# Minibinder design against 6-carboxy-5,6,7,8-tetrahydropterin synthase

Target sequence (bacterial): MICISKTFEFCASHRLARQDWSEQKNADVFGKCTNVHGHNYRLEVSVSGPFQPETQMVMDASLLDSIVQENVIQELDHKHLNSDVPWLQDHIPTVEIILECIWKRLEGSIEQSGNGARLERLVLHETSRIFATRTRD

Starting binder (72 residues): SSEEFSRRLVALLESMGIDTEELKAASKKFDPEILAYQSVMFTLKNLKDEPGFSREALARFLEENGVGWHFN

A model of the two together, with the target as the first chain:
Amino acid sequence: MICISKTFEFCASHRLARQDWSEQKNADVFGKCTNVHGHNYRLEVSVSGPFQPETQMVMDASLLDSIVQENVIQELDHKHLNSDVPWLQDHIPTVEIILECIWKRLEGSIEQSGNGARLERLVLHETSRIFATRTRD
Amino acid sequence: SSEEFSRRLVALLESMGIDTEELKAASKKFDPEILAYQSVMFTLKNLKDEPGFSREALARFLEENGVGWHFN
């Protein structure tokens, strides 16, 4: 299987907390992560599909860039994730949940680009050492 | 305090030769509870490409002021 991949960066602040828990319980469960803190995230997006007949590309990299920028990066970048991102409001914005929500936002837009292109893999780095990965079933 | 953090951040950026008028104007609308984080995000969005901007100086400043930020 051949993928074309692009990387993207955004920064955001967040905290890990349940609103229905006391501050002490949130501190007990999430430790320092229950305090507001920020990250420079790195997102890797991988797309698979057949080669387009005339270009022999899986997907045009500029189109992939536009789709991810418009549907994901512009909505997350320089935001406080807990309050500023409607599609994260009912979630604890862990790196895993952020990644899952990104998948749901990109999947249709990439498939609608035509020629059988499909979202194949996402990797979201929260730090240089902590990342989440999702692949297509 | 959020007012003191704002003055210190402005002073840092001005020491780098960076115009801070847009940051000052934007900060009037920031949420006091997360003002430090919104100020950092504004700086990284709008000011990081200015000649003289130092990410290392910003990172040191944030650490010295107790603002948790993880650069990747």

The binder's third helix and the loop before it lay against target Cys11 to Ser13, Val36, His37 and His78 to His80. A short binder strand paired with target Gly38 to Asn40, and the binder's last residue reached Ser128. All structures and effects on binding described here were computed, and none was measured.

## 1. Ile34 to Met and Trp69 to Phe

The interaction with the target was predicted to suffer greatly from Ile34 to Met with Trp69 to Phe. Binder Ile34 had rested against target Val36 and His80, while Trp69 covered Cys11, Gly38 and His39 and hydrogen-bonded to Asn40. Phenylalanine cannot make that side-chain bond, but the variant could not be placed reliably, and either change may have been responsible.

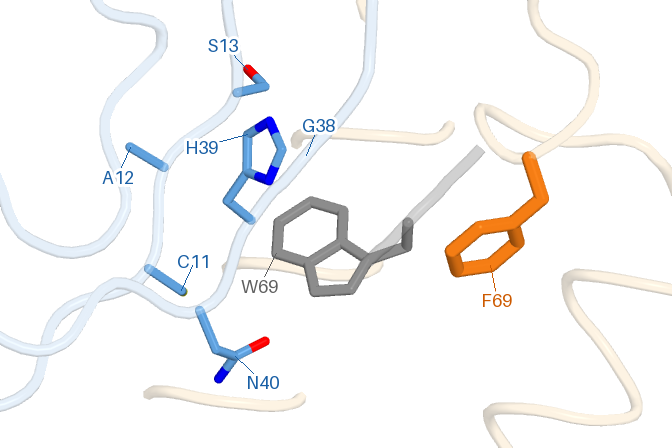
Trp69 to Phe, overlaid on the earlier pose near target Cys11, His39 and Asn40, with the old side chain gray, the new one orange and the target blue. These views use one predicted model apiece and draw its polar contacts as dashes; the text counts only contacts that most of the models share.

## 2. Lys45 to Pro and Gly68 to Tyr

Lys45 to Pro with Gly68 to Tyr rendered the binder less potent in the prediction. Binder Pro45 still touched target His78 but lost the backbone hydrogen bond to it, perhaps because proline distorts helices. Tyr68 kept the strand pairing with target Gly38 and added contact with His37. The two effects were not separated.

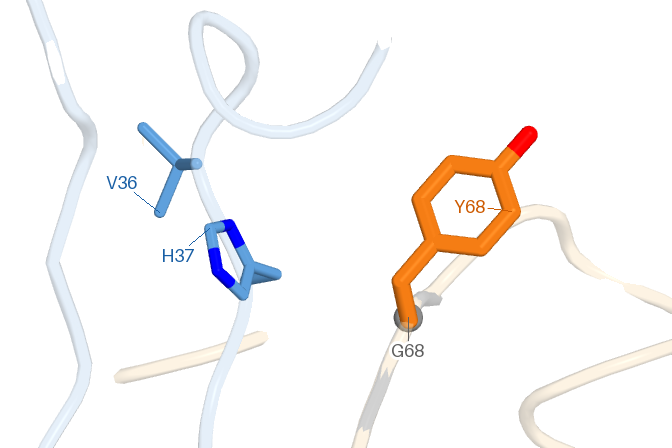
Gly68 to Tyr beside target Val36 and His37.

## 3. Leu44 to Met and Lys45 to Arg

Predicted binding strength with Leu44 to Met and Lys45 to Arg seemed lower than for the best design so far. These helix residues had touched target Cys11 and His78, respectively. Both replacements were chemically mild, yet the variant's position on the target was uncertain, leaving the loss unexplained.

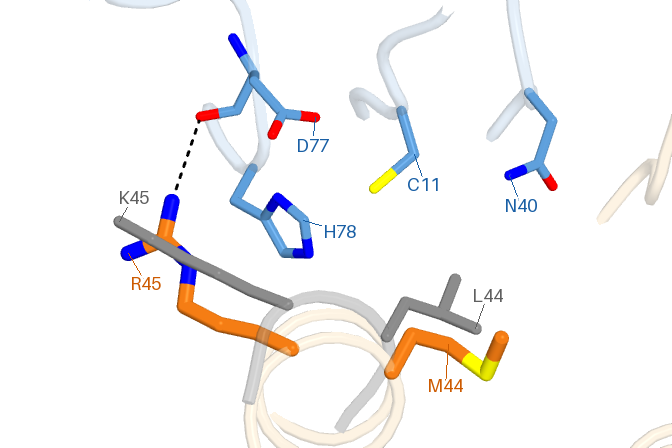
Leu44 to Met and Lys45 to Arg near target Cys11 and His78.

## 4. Tyr37 to Leu and Asn72 to Val

The variant with Tyr37 to Leu and Asn72 to Val showed much poorer predicted binding. Binder Tyr37 had hydrogen-bonded to the backbone of target Val36, and Asn72 to that of Ser128. Neither new side chain can form such bonds, which may have mattered, although no dependable model of the complex emerged.

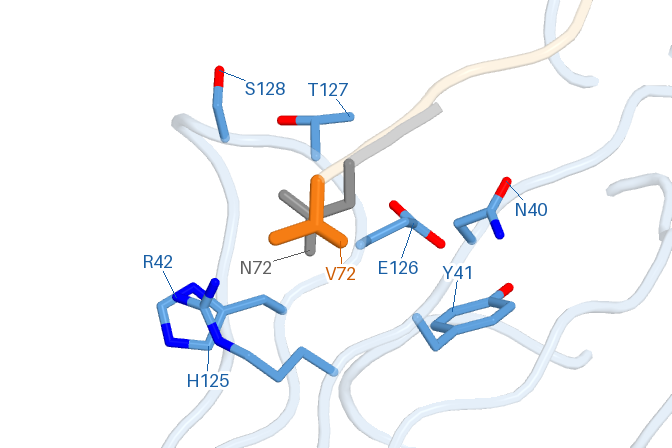
Asn72 to Val near target Asn40, Thr127 and Ser128.

## 5. Leu44 to Tyr

Leu44 to Tyr was a predicted setback. The binder's leucine had made a small hydrophobic contact with target Cys11. A rigid, bulky ring may fit poorly there, but the variant's placement was too doubtful to confirm this.

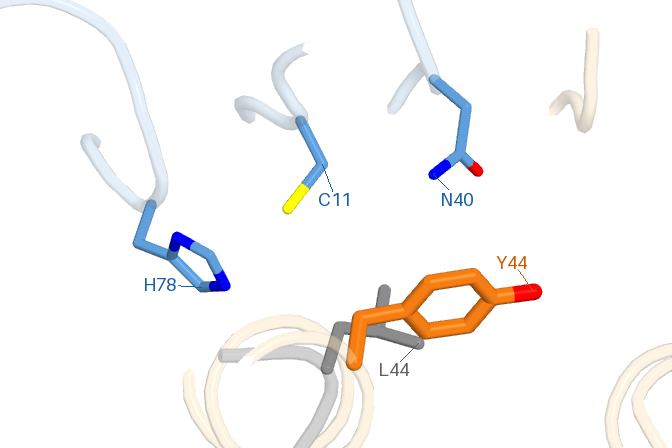
Leu44 to Tyr near target Cys11, Asn40 and His78.

## 6. Ile34 to Ala

The modelled interaction suffered badly from Ile34 to Ala, and no clear binding position remained. Alanine is probably too short to span target Val36 and His80 as the isoleucine had, which suggests that this binder loop needs hydrophobic bulk.

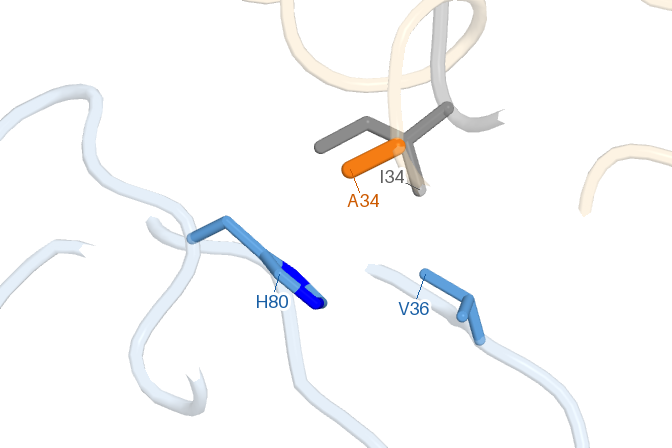
Ile34 to Ala beside target Val36 and His80.

## 7. Gly68 to Asp and Asn72 to Gln

Gly68 to Asp with Asn72 to Gln rendered the binder more potent in the prediction. Binder Asp68 kept the backbone pairing with target Gly38 and added contact with His37.

Gln72 stayed against target Asn40 and gave up the bond to Ser128. It instead hydrogen-bonded to Arg42 and the backbones of Asn40 and His125, and touched Thr127. The extra methylene plausibly let its amide reach these strand partners, though the gain belonged to the pair. Both changes were carried forward in the new best design so far.

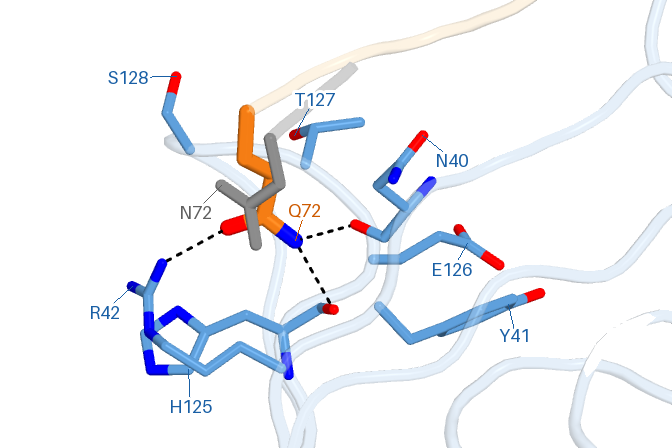
Asn72 to Gln among target Asn40, Arg42, His125 and Thr127.

## 8. Lys45 to Gln

Computed binding strength for Lys45 to Gln seemed far lower than for the best design so far, and the complex was poorly defined. Binder Lys45 had lain against target His78 and hydrogen-bonded to it through its own backbone. Glutamine retains that backbone, so the lysine side chain itself appeared to matter.

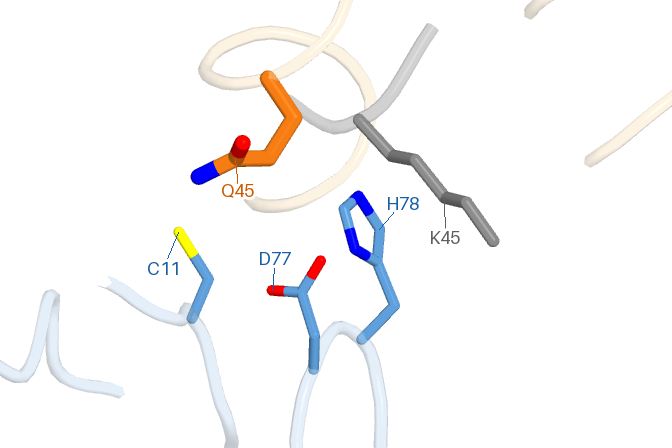
Lys45 to Gln near target Asp77 and His78.

## 9. Phe71 to Pro

The Phe71 to Pro variant showed much poorer predicted binding and could not be positioned with confidence. Binder Phe71 had only grazed target Asn40, but it directly followed His70, whose backbone paired with Gly38 and Asn40. Proline may have bent the chain away from that pairing.

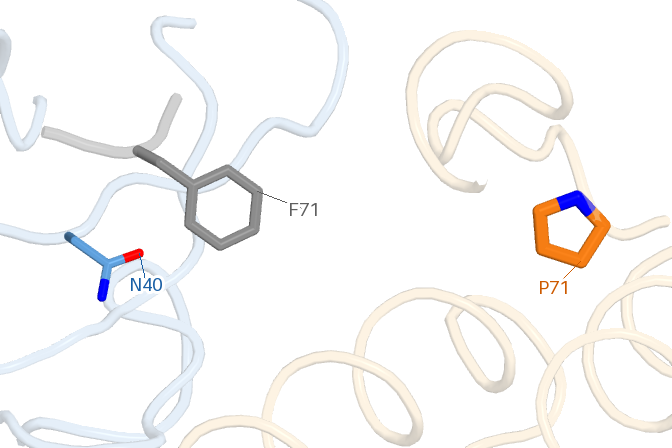
Phe71 to Pro, overlaid on the earlier pose beside target Asn40.

## 10. Phe71 to Trp

Phe71 to Trp was a neutral change in the prediction. Like phenylalanine, the larger ring only brushed target Asn40, so it apparently added nothing to the interface. The binder retained Phe71.

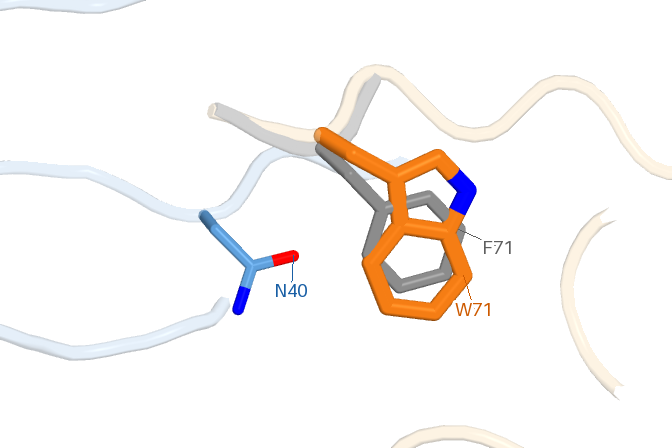
Phe71 to Trp beside target Asn40.

## 11. Met41 to Phe and Leu44 to Glu

The interaction was predicted to suffer severely from Met41 to Phe with Leu44 to Glu. Binder Phe41 kept methionine's contacts with target Ala12, Ser13, His78 and Lys79 but lost Cys11. Glu44 still touched Cys11 and gained a hydrogen bond to Asn40. Further along, binder Ile34 came away from target Val36, suggesting that the helix had shifted.

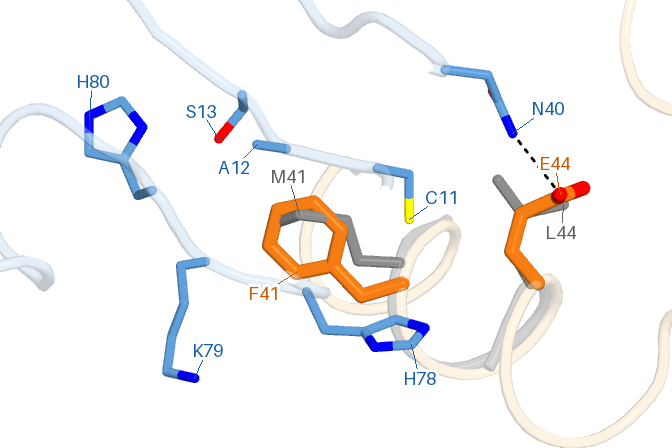
Met41 to Phe and Leu44 to Glu near target Cys11, Asn40 and His78.

## 12. Met41 to Ser and Phe71 to Ile

Met41 to Ser with Phe71 to Ile rendered the binder far less potent in the prediction, with no trustworthy placement. Serine is probably too small to bridge target Cys11 to Ser13 and the His78 loop as binder Met41 had. However, losing the ring at binder position 71 could also have contributed.

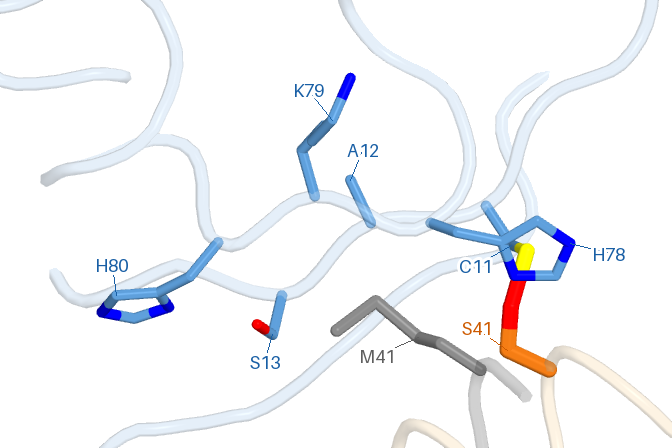
Met41 to Ser among target Cys11, Ser13, His78 and Lys79.

## 13. Tyr37 to Ile

Predicted binding strength for Tyr37 to Ile seemed far below that of the best design so far. Binder Ile37 stayed against target Val36 and His37 but lost Ser13 and the hydrogen bond to the Val36 backbone. Hydrophobic contact alone apparently could not replace tyrosine's reach and hydroxyl.

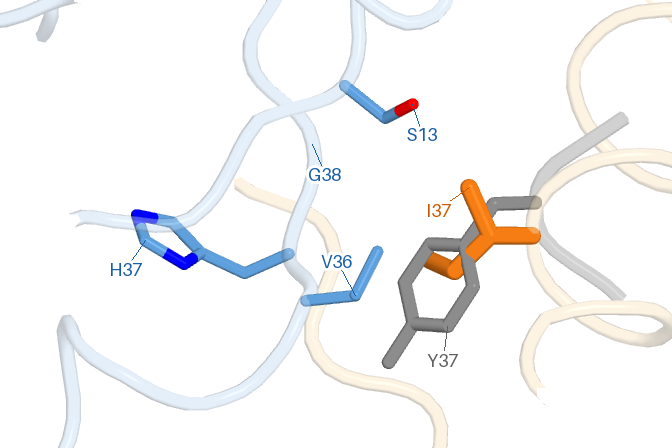
Tyr37 to Ile near target Ser13, Val36 and His37.

## 14. Tyr37 to Leu and Phe42 to Trp

The variant with Tyr37 to Leu and Phe42 to Trp showed much poorer modelled binding. Binder Leu37 touched target Ser13 and Val36 but lost His37 and the hydrogen bond. Trp42, like phenylalanine, only skimmed target His78. Binder Ile34 also left Val36, and Leu44 left Cys11, so the disturbance spread beyond the changed residues.

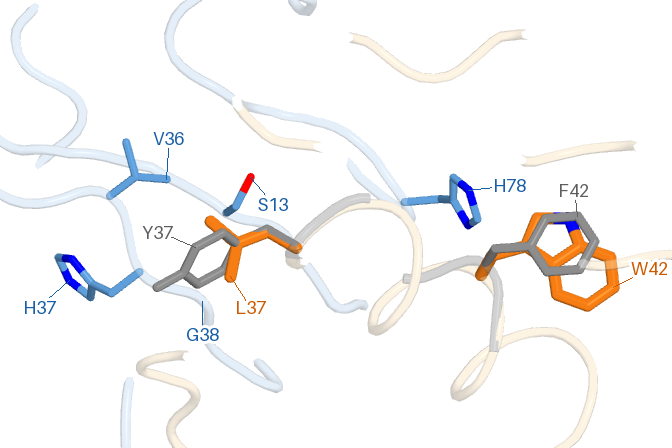
Tyr37 to Leu and Phe42 to Trp near target Ser13, Val36 and His78.

## 15. Lys45 to Leu and Gln72 to Asp

Lys45 to Leu with Gln72 to Asp was a large predicted setback. Binder Leu45 touched target His78 without the backbone hydrogen bond. The shorter Asp72 lost glutamine's contacts with target Asn40, Arg42, His125 and Thr127, making only a backbone-to-backbone bond with Ser128. Either loss could have driven the result.

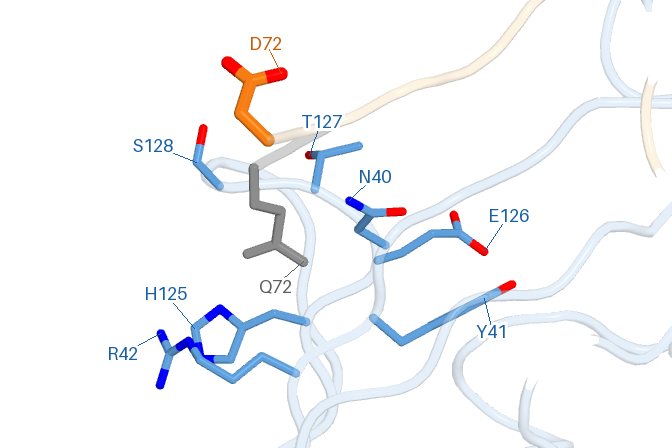
Gln72 to Asp near target Asn40, Arg42, His125 and Ser128.

## 16. Met41 to Phe

The computed interaction suffered heavily from Met41 to Phe alone. Binder Phe41 preserved all of methionine's contacts, but Leu44 lost target Cys11. The contacts explain little of so large a drop, though a rigid ring may seat the helix less well than flexible methionine. Design 11's loss therefore did not require Glu44.

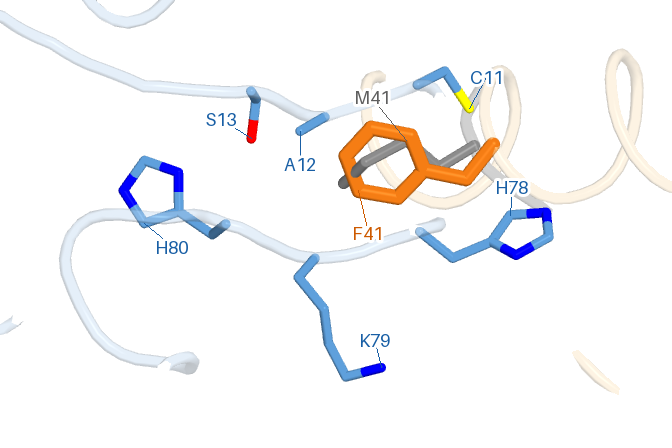
Met41 to Phe among target Cys11, Ser13, His78 and Lys79.

## 17. Tyr37 to Leu

Tyr37 to Leu alone rendered the binder far less potent in the prediction. Binder Leu37 kept target Ser13 and Val36 but not His37. Leucine and isoleucine thus lost different surface contacts while both lost the bond to the Val36 backbone, pointing to a need for the hydroxyl, the ring or both.

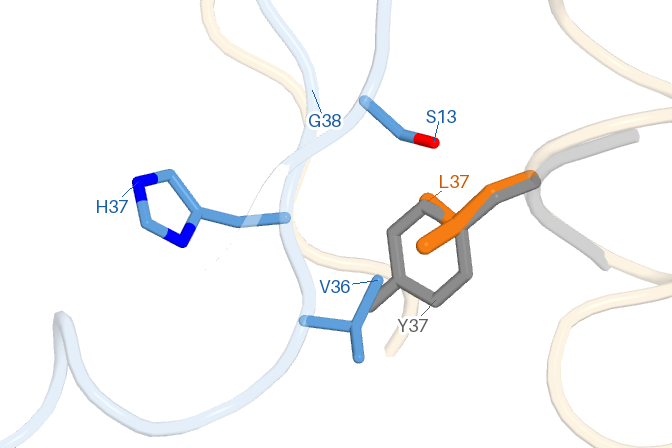
Tyr37 to Leu near target Ser13, Val36 and His37.

## 18. Gln38 to Arg

Predicted binding strength for Gln38 to Arg seemed higher than for the best design so far. Binder Gln38, on the third helix, had made no lasting target contact, whereas the longer, positively charged arginine formed a salt bridge with target Asp84. This apparently outweighed the loss of the backbone hydrogen bond from binder Met41 to target His78. Arg38 was carried forward.

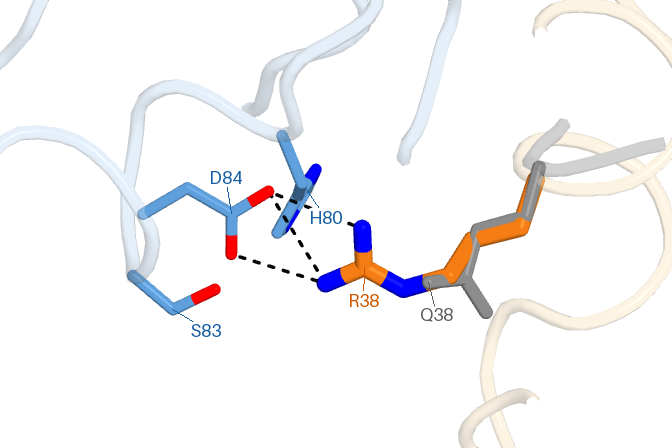
Gln38 to Arg near target His80, Ser83 and Asp84.

## 19. Gln72 to Asn

The Gln72 to Asn variant showed poorer predicted binding. Binder Asn72 still touched target Asn40 and Thr127 and bonded to the Asn40 backbone, but it exchanged the His125 backbone for that of Ser128. Gln72 no longer bonded to Arg42 in the best design so far, so its advantage plausibly lay in reaching His125. Glutamine was retained.

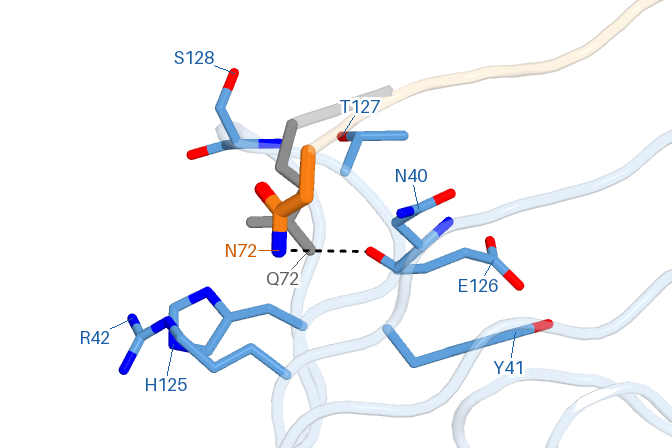
Gln72 to Asn near target Asn40, His125, Thr127 and Ser128.

## What the predictions favor

Design 18 was the overall best, combining Gln38 to Arg, Gly68 to Asp and Asn72 to Gln. Its interface was confidently modelled, and its predicted binding was far better than that of the starting binder.

Final binder: SSEEFSRRLVALLESMGIDTEELKAASKKFDPEILAYRSVMFTLKNLKDEPGFSREALARFLEENGVDWHFQ

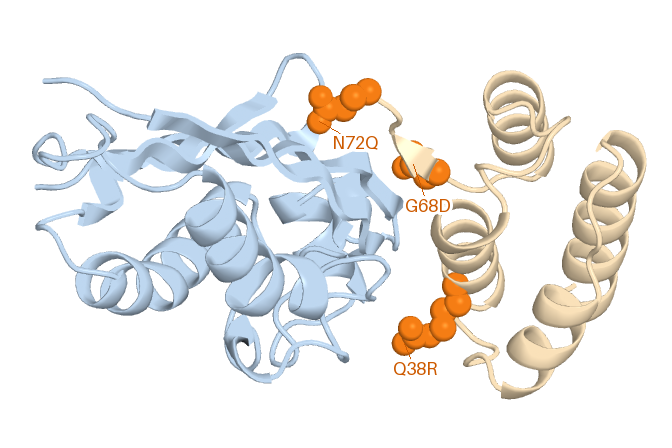
The final complex, with the target pale blue, the binder pale orange and the changed side chains at positions 38, 68 and 72 as orange spheres.

In and just before the binder's third helix, the predictions favored a closely fitted surface. This meant hydrophobic Ile34 against target Val36 and His80, Tyr37 bonding to the Val36 backbone, flexible Met41 between Ser13 and His78, Leu44 against Cys11, and Lys45 against His78.

The binder's strand paired with target Gly38 and Asn40 through the backbones of Asp68 and His70, with Trp69 covering Cys11 and His39. Neither Asp68 nor Trp69 was tested in isolation. Position 71 accepted either phenylalanine or tryptophan.

The predicted gains involved long polar side chains at the edges of the site: binder Arg38 offered a positive charge to target Asp84, and Gln72 offered an amide to the backbones of Asn40 and His125. The predictions argued against shrinking Ile34, putting aliphatic residues at 37 or aromatic rings at 41 or 44, replacing Lys45, introducing proline at 71, or shortening Gln72.